Designing a minibinder against a DksA/TraR zinc finger protein

The target is the zinc finger DksA/TraR C4-type domain-containing protein from Candidatus Nealsonbacteria, or possibly one domain of it.

Target sequence: MDNQGTPLLTEIIPKYEGIYPPETIEVVYSYLRNRIVNLTPIVEANKRVPLITAIERESCERGKGEEEIEKRSKNNTATKKVLADCEVAWQKLVDGTAHLCTECGGEIDKDRKQAVPAAGRCKECQEKIGLLVF

Starting binder sequence: NSESKRNKKGKQLIQKIVDVFIEVTEEKGKAKPAEYLAEALYEAFYSAENEEDRSFLFKSVKAFIKSQGLSEEAQKKIEKTLDEAEKEYLSL

Here is the predicted structure of the unmutated complex.
């Protein structure tokens, strides 16, 4: 039992009987927990950057501070998206719907889920959106 | 301009790894797993926040590769390619 009230792996595995084998659920569970645990404090720390930079602006070069804020804002936005995708995937895992594509309702195959545990779309729907990496 | 070189090099390394994966799987029907591997590698190379996060993501890629039921020889070849690519990327 996780002290944080996190649903147990043993409670999640049965929801996927006949859909994903237990080892696939273990992989997805471990991946999402690790990414959420690692990224949450980074996103929280980055929320404080605008305040600190405003204080520095009064004592430092103004243009330098604005450039630094923009760079950190772009990095934070990407990290926030990764974290949000993981949190959505986590909720679906807990709810027993991790295998369902958010676009078409079709099944996300086991290999895709193991390679890209936070994937919310099947391969076909992901290609339609044109969000190929790069 | 070093970021541009790193981005170009990362794409080359990803393609190298994927090409080896396609070679060692021997079956044309493995196109989907090869595409999934590419997606996982892009996450590992480009979405990691720090070295610890990247190391975790590379472990995740290795776990996916192990799930593909490759022969011992094929497994060693692809993992060596992955380890070498990781080292080369970090040296930039």
């Amino acid at each position: 039992m996780d002290n944080q009230g996190t649903p147990l792996l043993t409670e999640i595995i049965p929801k996927y009987e006949g859909i994903y084998p237990p080892e696939t659920i273990e992989v997805v569970y471990s991946y999402l927990r690790n990414r959420i645990v690692n990224l949450t404090p980074i996103v929280e720390a980055n929320k404080r950057v605008p305040l600190i930079t405003a204080i520095e602006r009064e004592s430092c070069e103004r243009g330098k501070g604005e450039e630094e804020i923009e760079k950190r804002s772009k990095n934070n936005t990407a990290t926030k998206k990764v974290l949000a995708d993981c949190e959505v995937a986590w909720q679906k895992l807990v709810d027993g719907t991790a295998h369902l594509c958010t676009e078409c309702g079709g099944e996300i195959d086991k290999d895709r889920k193991q390679a890209v545990p936070a994937a919310g779309r099947c391969k076909e729907c992901q290609e339609k959106i044109g969000l190929l990496v790069f | 301009n070093s970021e541009s070189k790193r981005n170009k090099k990362g794409k080359q390394l990803i393609q190298k790894i994927v090409d080896v994966f396609i070679e060692v799987t021997e079956e044309k029907g493995k196109a989907k797993p090869a595409e999934y591997l590419a997606e996982a590698l892009y996450e590992a190379f480009y979405s990691a926040e720090n070295e610890e996060d990247r190391s975790f993501l590379f472990k995740s890629v290795k776990a996916f590769i192990k799930s593909q039921g490759l022969s011992e020889e094929a497994q060693k070849k692809i993992e060596k390619t992955l380890d070498e690519a990781e080292k080369e990327y970090l040296s930039l």

All structures and outcomes here are computed predictions, not laboratory measurements.

The first mutant changes binder tyrosine 36 to phenylalanine. Tyr36, on helix 2, hydrogen bonds to target Asp109 and rests against Asp109, Asp111, Arg112 and Lys123. Versus the starting design, this mutant is predicted to be a far weaker binder. The ring keeps its neighbours, but the hydrogen bond disappears, as does a salt bridge from binder Lys32 to target Glu124. The hydroxyl probably suits the ring to this charged patch. The starting design remains the current lead.

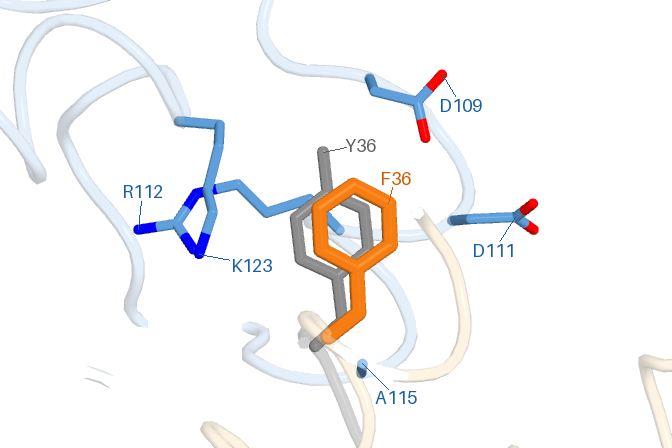
Tyrosine 36 to phenylalanine, with the old side chain gray, the new one orange, and target Asp109, Asp111, Arg112, Ala115 and Lys123 blue. Here and below, any dashes link polar atoms that lie close in one sampled model; some don't hold up in repeat predictions, and the text doesn't count them.

Next, alanine 38 changes to glutamate, at a helix 2 position with no stable target contact. The predicted consequence is strengthened binding, and this mutant becomes the current lead. Glu38 finds no steady partner either, and binder Glu35 loses its salt bridge to target Lys123, so the contacts do not explain the gain.

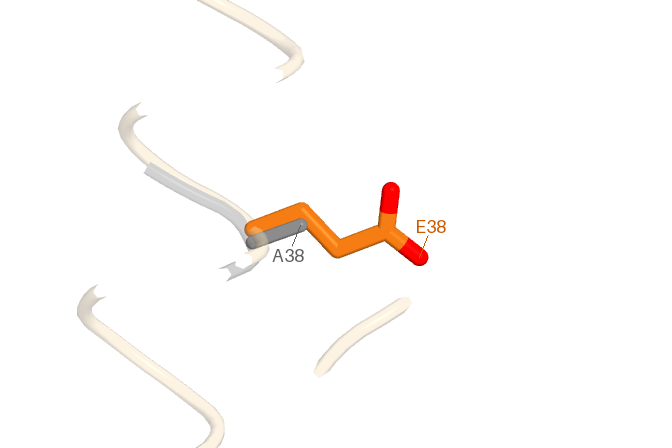
Alanine 38 to glutamate, with no target residue near enough to draw.

Also on helix 2, alanine 40 changes to tyrosine. Ala40 sits against target Ala115. In the current lead, this change is predicted to impair binding severely. The mutant cannot be placed reliably on the target, plausibly because a space that fits a methyl group cannot take an aromatic ring.

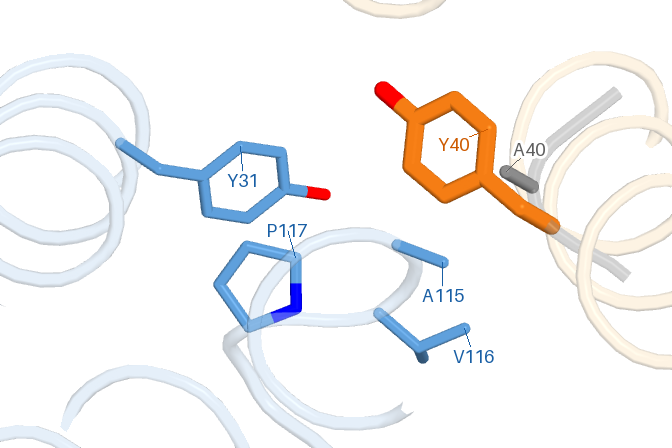
Alanine 40 to tyrosine, laid onto the earlier design's pose, with target Tyr31, Ala115, Val116 and Pro117.

On helix 3, aspartate 53 changes to tryptophan. Asp53 forms a salt bridge with target Arg35. Versus the current lead, the mutant is expected to bind far more weakly. Trp53 lies against target Asn34, Arg35 and Asn38, but Arg35 loses both the bridge and its hydrogen bond with binder Ser47. Added bulk seems a poor substitute for these polar partners.

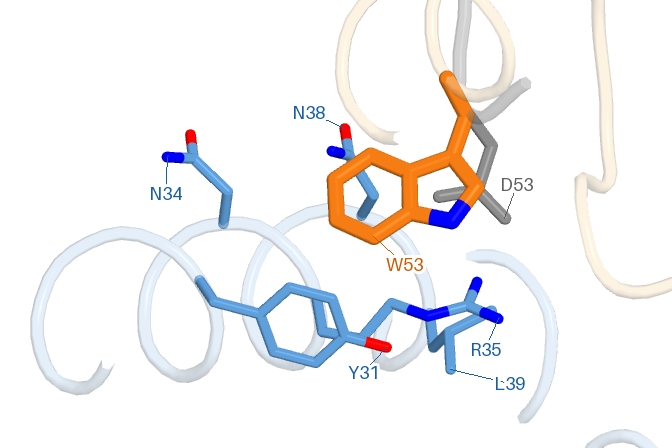
Aspartate 53 to tryptophan, with target Tyr31, Asn34, Arg35, Asn38 and Leu39.

A double mutant changes tyrosine 42 to valine and leucine 57 to phenylalanine. Tyr42, on helix 2, touches target Phe134, while Leu57, on helix 3, touches target Tyr31 and Arg35. The computed consequence is greatly weakened binding. Both new residues keep those partners, but binder Ser47 loses its hydrogen bond to Arg35. Valine may cover Phe134 less well, or phenylalanine may crowd Arg35; the two effects cannot be separated.

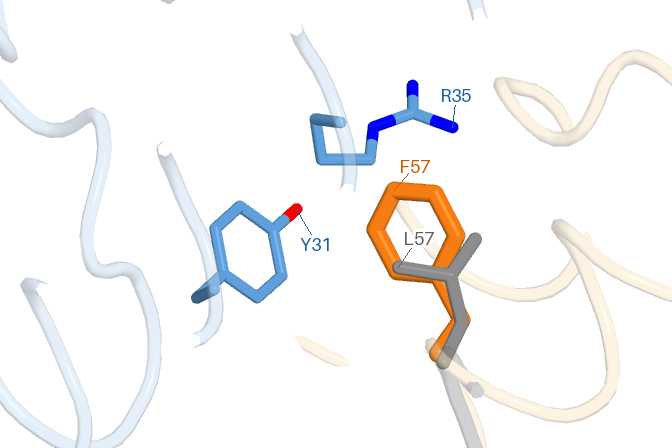
Leucine 57 to phenylalanine, with target Tyr31 and Arg35.

Now lysine 32 changes to tyrosine and phenylalanine 56 to serine. Lys32, on helix 2, pairs with target Glu124, and Phe56, on helix 3, lies on target Tyr31 and Asn34. Introduced together, these changes sharply impair predicted binding. Tyr32 has no lasting contact, Ser56 keeps only Asn34, and binder Ala40 leaves target Ala115. Losing a charge pair and an aromatic contact probably outweighs gains elsewhere, including a hydrogen bond from binder Asp53 to target Asn38.

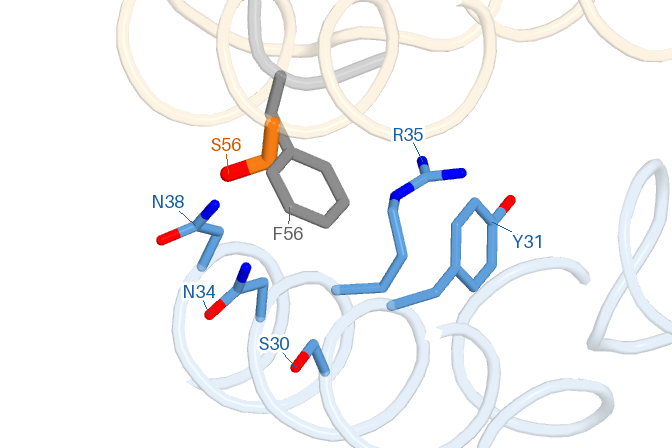
Phenylalanine 56 to serine, with target Ser30, Tyr31, Asn34, Arg35 and Asn38.

Within helix 3, aspartate 53 changes to glutamate and serine 60 to phenylalanine. Asp53 bridges to target Arg35, and Ser60 touches target Tyr31. Versus the current lead, this mutant is predicted to be the stronger binder, and both changes are carried forward. Glu53 preserves the bridge, while Phe60 spreads across target Val27, Ser30 and Tyr31, although binder Phe56 loses touch with Tyr31. Broader coverage of the target helix is a likely reason, but neither change is tested alone.

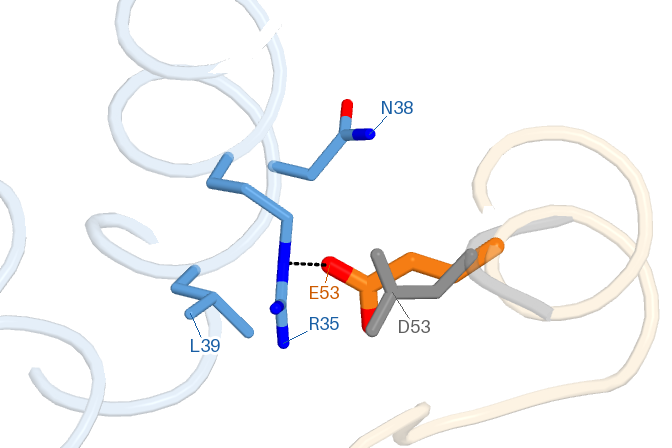
Aspartate 53 to glutamate, with target Arg35, Asn38 and Leu39.

The next mutant changes glutamate 49 to aspartate and phenylalanine 64 to alanine. Glu49, in the loop between helices 2 and 3, touches target Ile42 and hydrogen bonds to Thr79. Phe64, on helix 3, rests on target Asp111, Gln114 and Ala115. The predicted consequence is much weaker binding. No dependable bound arrangement emerges. Removing the ring may leave a gap in the interface, though the shorter loop side chain could also contribute.

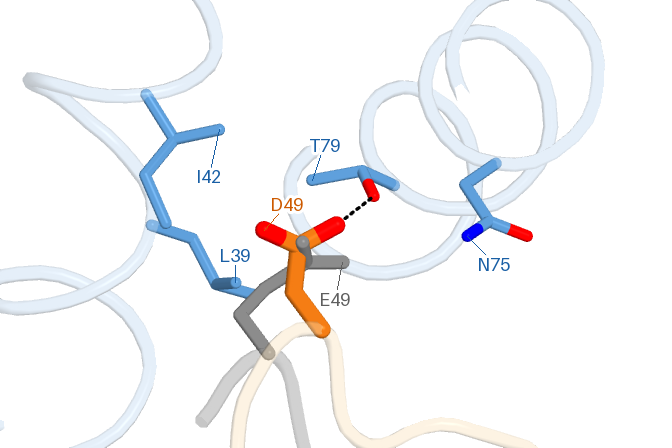
Glutamate 49 to aspartate, with target Leu39, Ile42, Asn75 and Thr79.

Here tyrosine 36 changes to glutamate and alanine 63 to serine. Tyr36 occupies the charged patch around target Asp109, while Ala63, on helix 3, only grazes target Gln114. In this binder, the pair is expected to impair binding severely. The binder's position becomes uncertain. Glutamate removes the ring and would bring negative charge near target Asp109 and Asp111, a plausible cause, although Ser63 cannot be excluded.

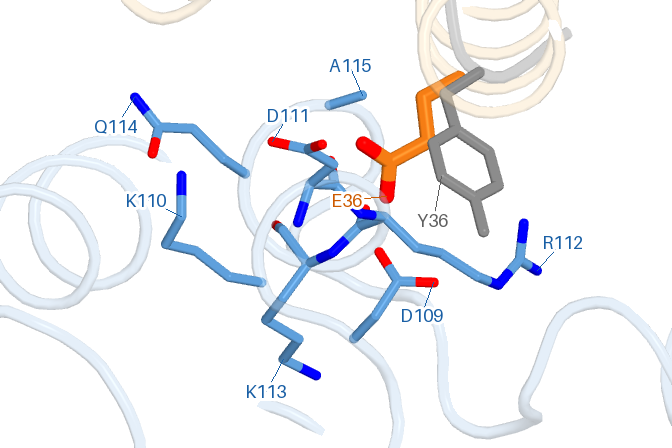
Tyrosine 36 to glutamate, laid onto the earlier design's pose, with target Asp109 through Ala115.

Another pair changes glutamate 43 to leucine and serine 67 to phenylalanine. Glu43, on helix 2, lightly brushes target Tyr31 and Arg35, and Ser67, on helix 3, just reaches target Gln114. Versus the current lead, the mutant is modelled as the weaker binder. Leu43 meets target Val116 and Phe134, and Phe67 meets target Pro21, Glu23, Lys110 and Gln114. Extra contact is therefore not automatically useful. The cost may come from removing an acid near Arg35 or from placing a nonpolar ring among mostly polar groups.

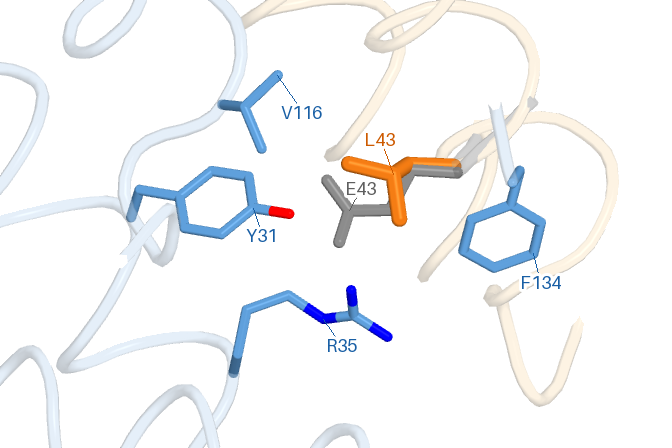
Glutamate 43 to leucine, with target Tyr31, Arg35, Val116 and Phe134.

Next, tyrosine 36 changes to aspartate and leucine 57 to glycine. Tyr36 hydrogen bonds to target Asp109, and Leu57 covers target Tyr31 and Arg35. The computed consequence is a large loss of binding. No trustworthy complex results. Aspartate may repel the target's nearby acids, while glycine removes a packing side chain and tends to destabilize helices.

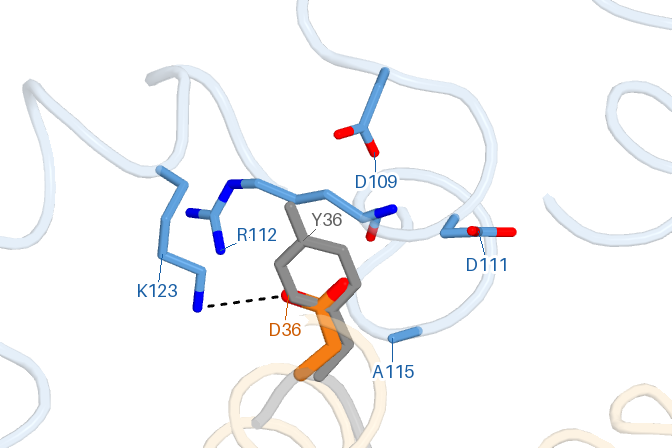
Tyrosine 36 to aspartate, with target Asp109, Asp111, Arg112, Ala115 and Lys123.

A charge swap on helix 2 changes lysine 32 to glutamate and glutamate 35 to lysine. Lys32 pairs with target Glu124, while Glu35 touches target Lys123 and lies near the like charge of target Glu127. Introduced into this binder, the swap has essentially no effect on predicted binding and is not kept. Glu32 now bridges to Lys123, binder Glu39 loses its own bridge to that lysine, and Lys35 has no steady partner. These charge pairs appear able to trade off against one another.

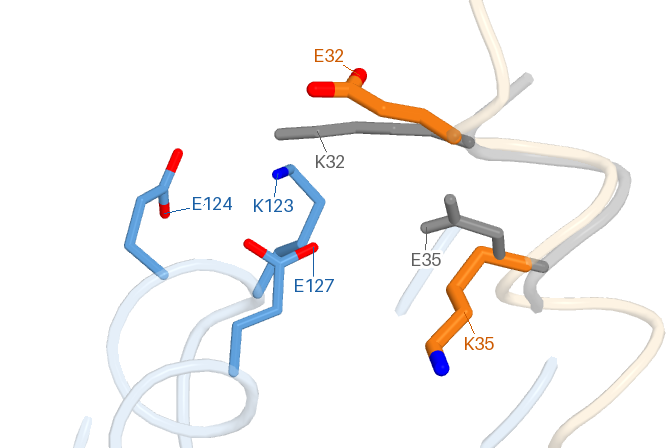
Lysine 32 to glutamate and glutamate 35 to lysine, with target Lys123, Glu124 and Glu127.

On helix 3, phenylalanine 64 changes to glutamine. The ring contacts target Asp111, Gln114 and Ala115. Versus the current lead, this mutant is predicted to bind far more weakly. Gln64 retains only Gln114, and binder Gln68 loses its hydrogen bond to Asp111. As the earlier mutant containing Ala64 also suggested, this site seems to need a broad, rigid side chain.

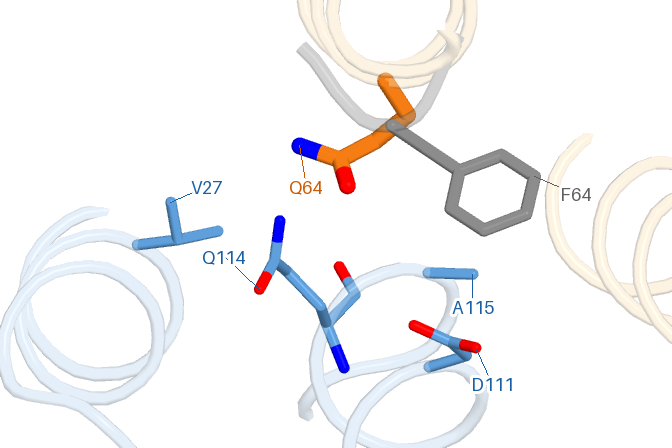
Phenylalanine 64 to glutamine, with target Val27, Asp111, Gln114 and Ala115.

Now glutamate 53 changes to tryptophan and leucine 57 to tyrosine. Glu53 bridges to target Arg35, and Leu57 lies against target Tyr31 and Arg35. The expected consequence is greatly weakened binding. Both rings touch Arg35 and Tyr57 hydrogen bonds to it, but the salt bridge and the hydrogen bond from binder Ser47 vanish. This echoes Trp53 alone, suggesting again that Arg35 needs its polar partners.

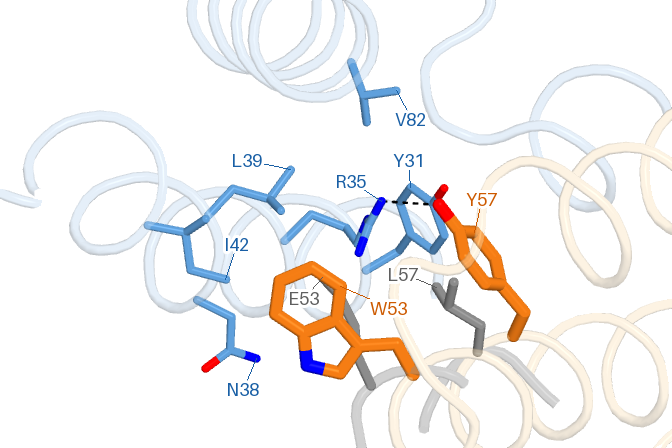
Glutamate 53 to tryptophan and leucine 57 to tyrosine, with target Tyr31, Arg35, Asn38 and Leu39.

The next mutant changes glutamate 43 to arginine and leucine 57 to glutamate. Both old residues meet target Tyr31 and Arg35, Glu43 only faintly. Together, the changes impair predicted binding. Arg43 hydrogen bonds to Tyr31 and the backbone of target Ala115, while Glu57 hydrogen bonds to Tyr31 and bridges to Arg35. However, binder Ser47 loses its hold on Arg35, and binder Glu49 leaves target Ile42. The new polar bonds may not repay the loss of these loop contacts and of leucine's nonpolar surface.

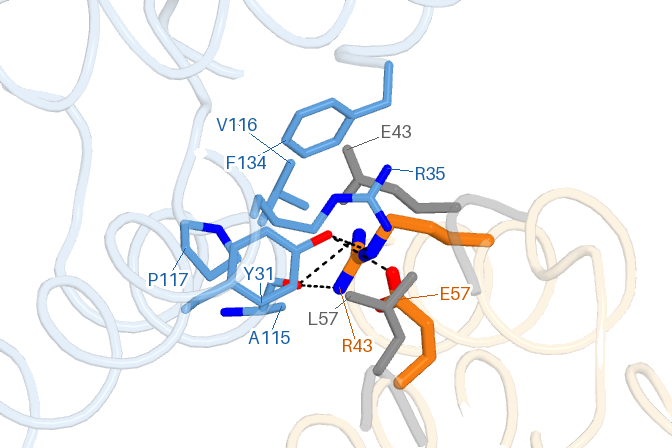
Glutamate 43 to arginine and leucine 57 to glutamate, with target Tyr31, Arg35, Ala115 and Val116.

Here asparagine 7 changes to methionine and glutamate 49 to alanine. Asn7, on helix 1, has no regular target contact, while Glu49 touches target Ile42 and hydrogen bonds to Thr79. Versus the current lead, this mutant is predicted to be the stronger binder, and both changes are kept. Met7 just brushes target Phe134, Ala49 grazes target Leu39 and Ile42, and binder Glu53 gains contact with Leu39. A small, uncharged residue may suit this nonpolar spot, but the credit cannot be divided between the changes.

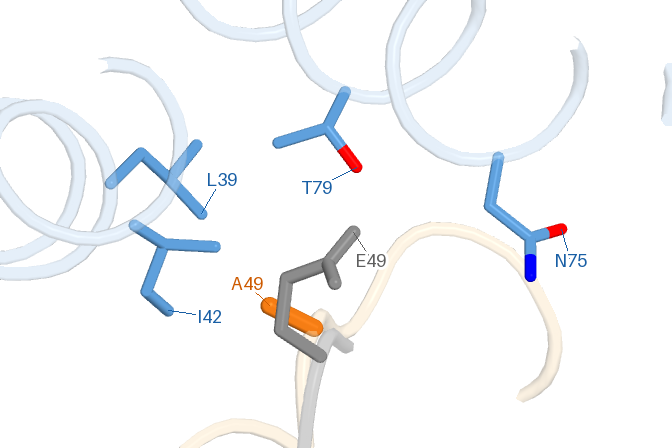
Glutamate 49 to alanine, with target Leu39, Ile42, Asn75 and Thr79.

On helix 2, glutamate 35 changes to aspartate. Glu35 rests on target Lys123, close to target Glu127. The predicted consequence is roughly preserved binding, so the current lead stays. Asp35 gains a salt bridge to Lys123 and remains near Glu127, while binder Glu39 loses its bridge to Lys123 and binder Tyr46 leaves target Phe134. Gains and losses probably cancel.

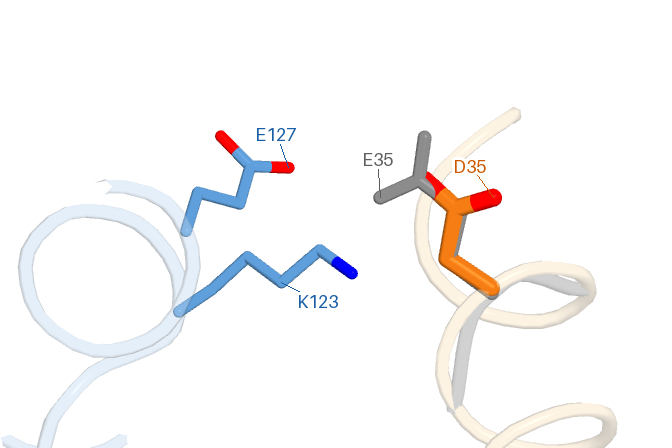
Glutamate 35 to aspartate, with target Lys123 and Glu127.

The best design overall carries asparagine 7 to methionine, alanine 38 to glutamate, glutamate 49 to alanine, aspartate 53 to glutamate and serine 60 to phenylalanine. It is predicted to bind far better than the starting design, and its interface is modelled with confidence.

Final binder sequence: NSESKRMKKGKQLIQKIVDVFIEVTEEKGKAKPAEYLEEALYEAFYSAANEEERSFLFKFVKAFIKSQGLSEEAQKKIEKTLDEAEKEYLSL

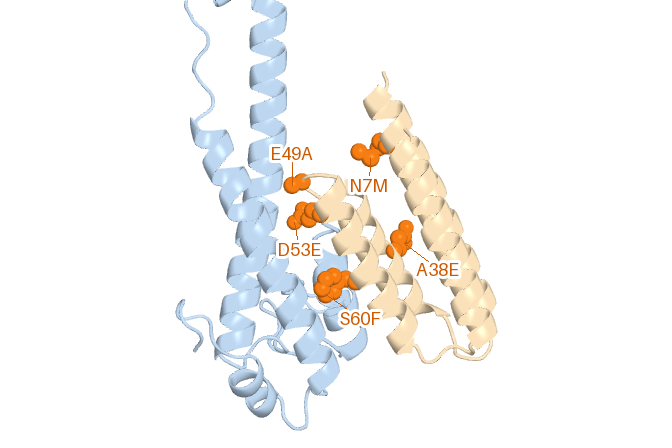
The whole final complex, with the target pale blue, the binder pale orange, and side chains that differ from the start as orange spheres.

The predictions favor an interface carried by binder helices 2 and 3 and the loop between them. Single changes give the clearest guidance: keep tyrosine at 36, with its hydroxyl reaching target Asp109, a small residue at 40 against target Ala115, an acid at 53 for target Arg35, and phenylalanine at 64 over target Asp111, Gln114 and Ala115. Glutamate at 38 is also favored, for no evident structural reason.

With less certainty, the paired changes favor phenylalanine at 56 and 60 and leucine at 57 along the target helix bearing Tyr31, glutamate at 43, and alanine at 49 together with methionine at 7. The charges at binder positions 32 and 35 tolerate rearrangement. The predictions argue against bulk at 40 or 53, against removing the rings at 36 or 64, and against new contacts that cost target Arg35 its bonds to binder Ser47 and Glu53.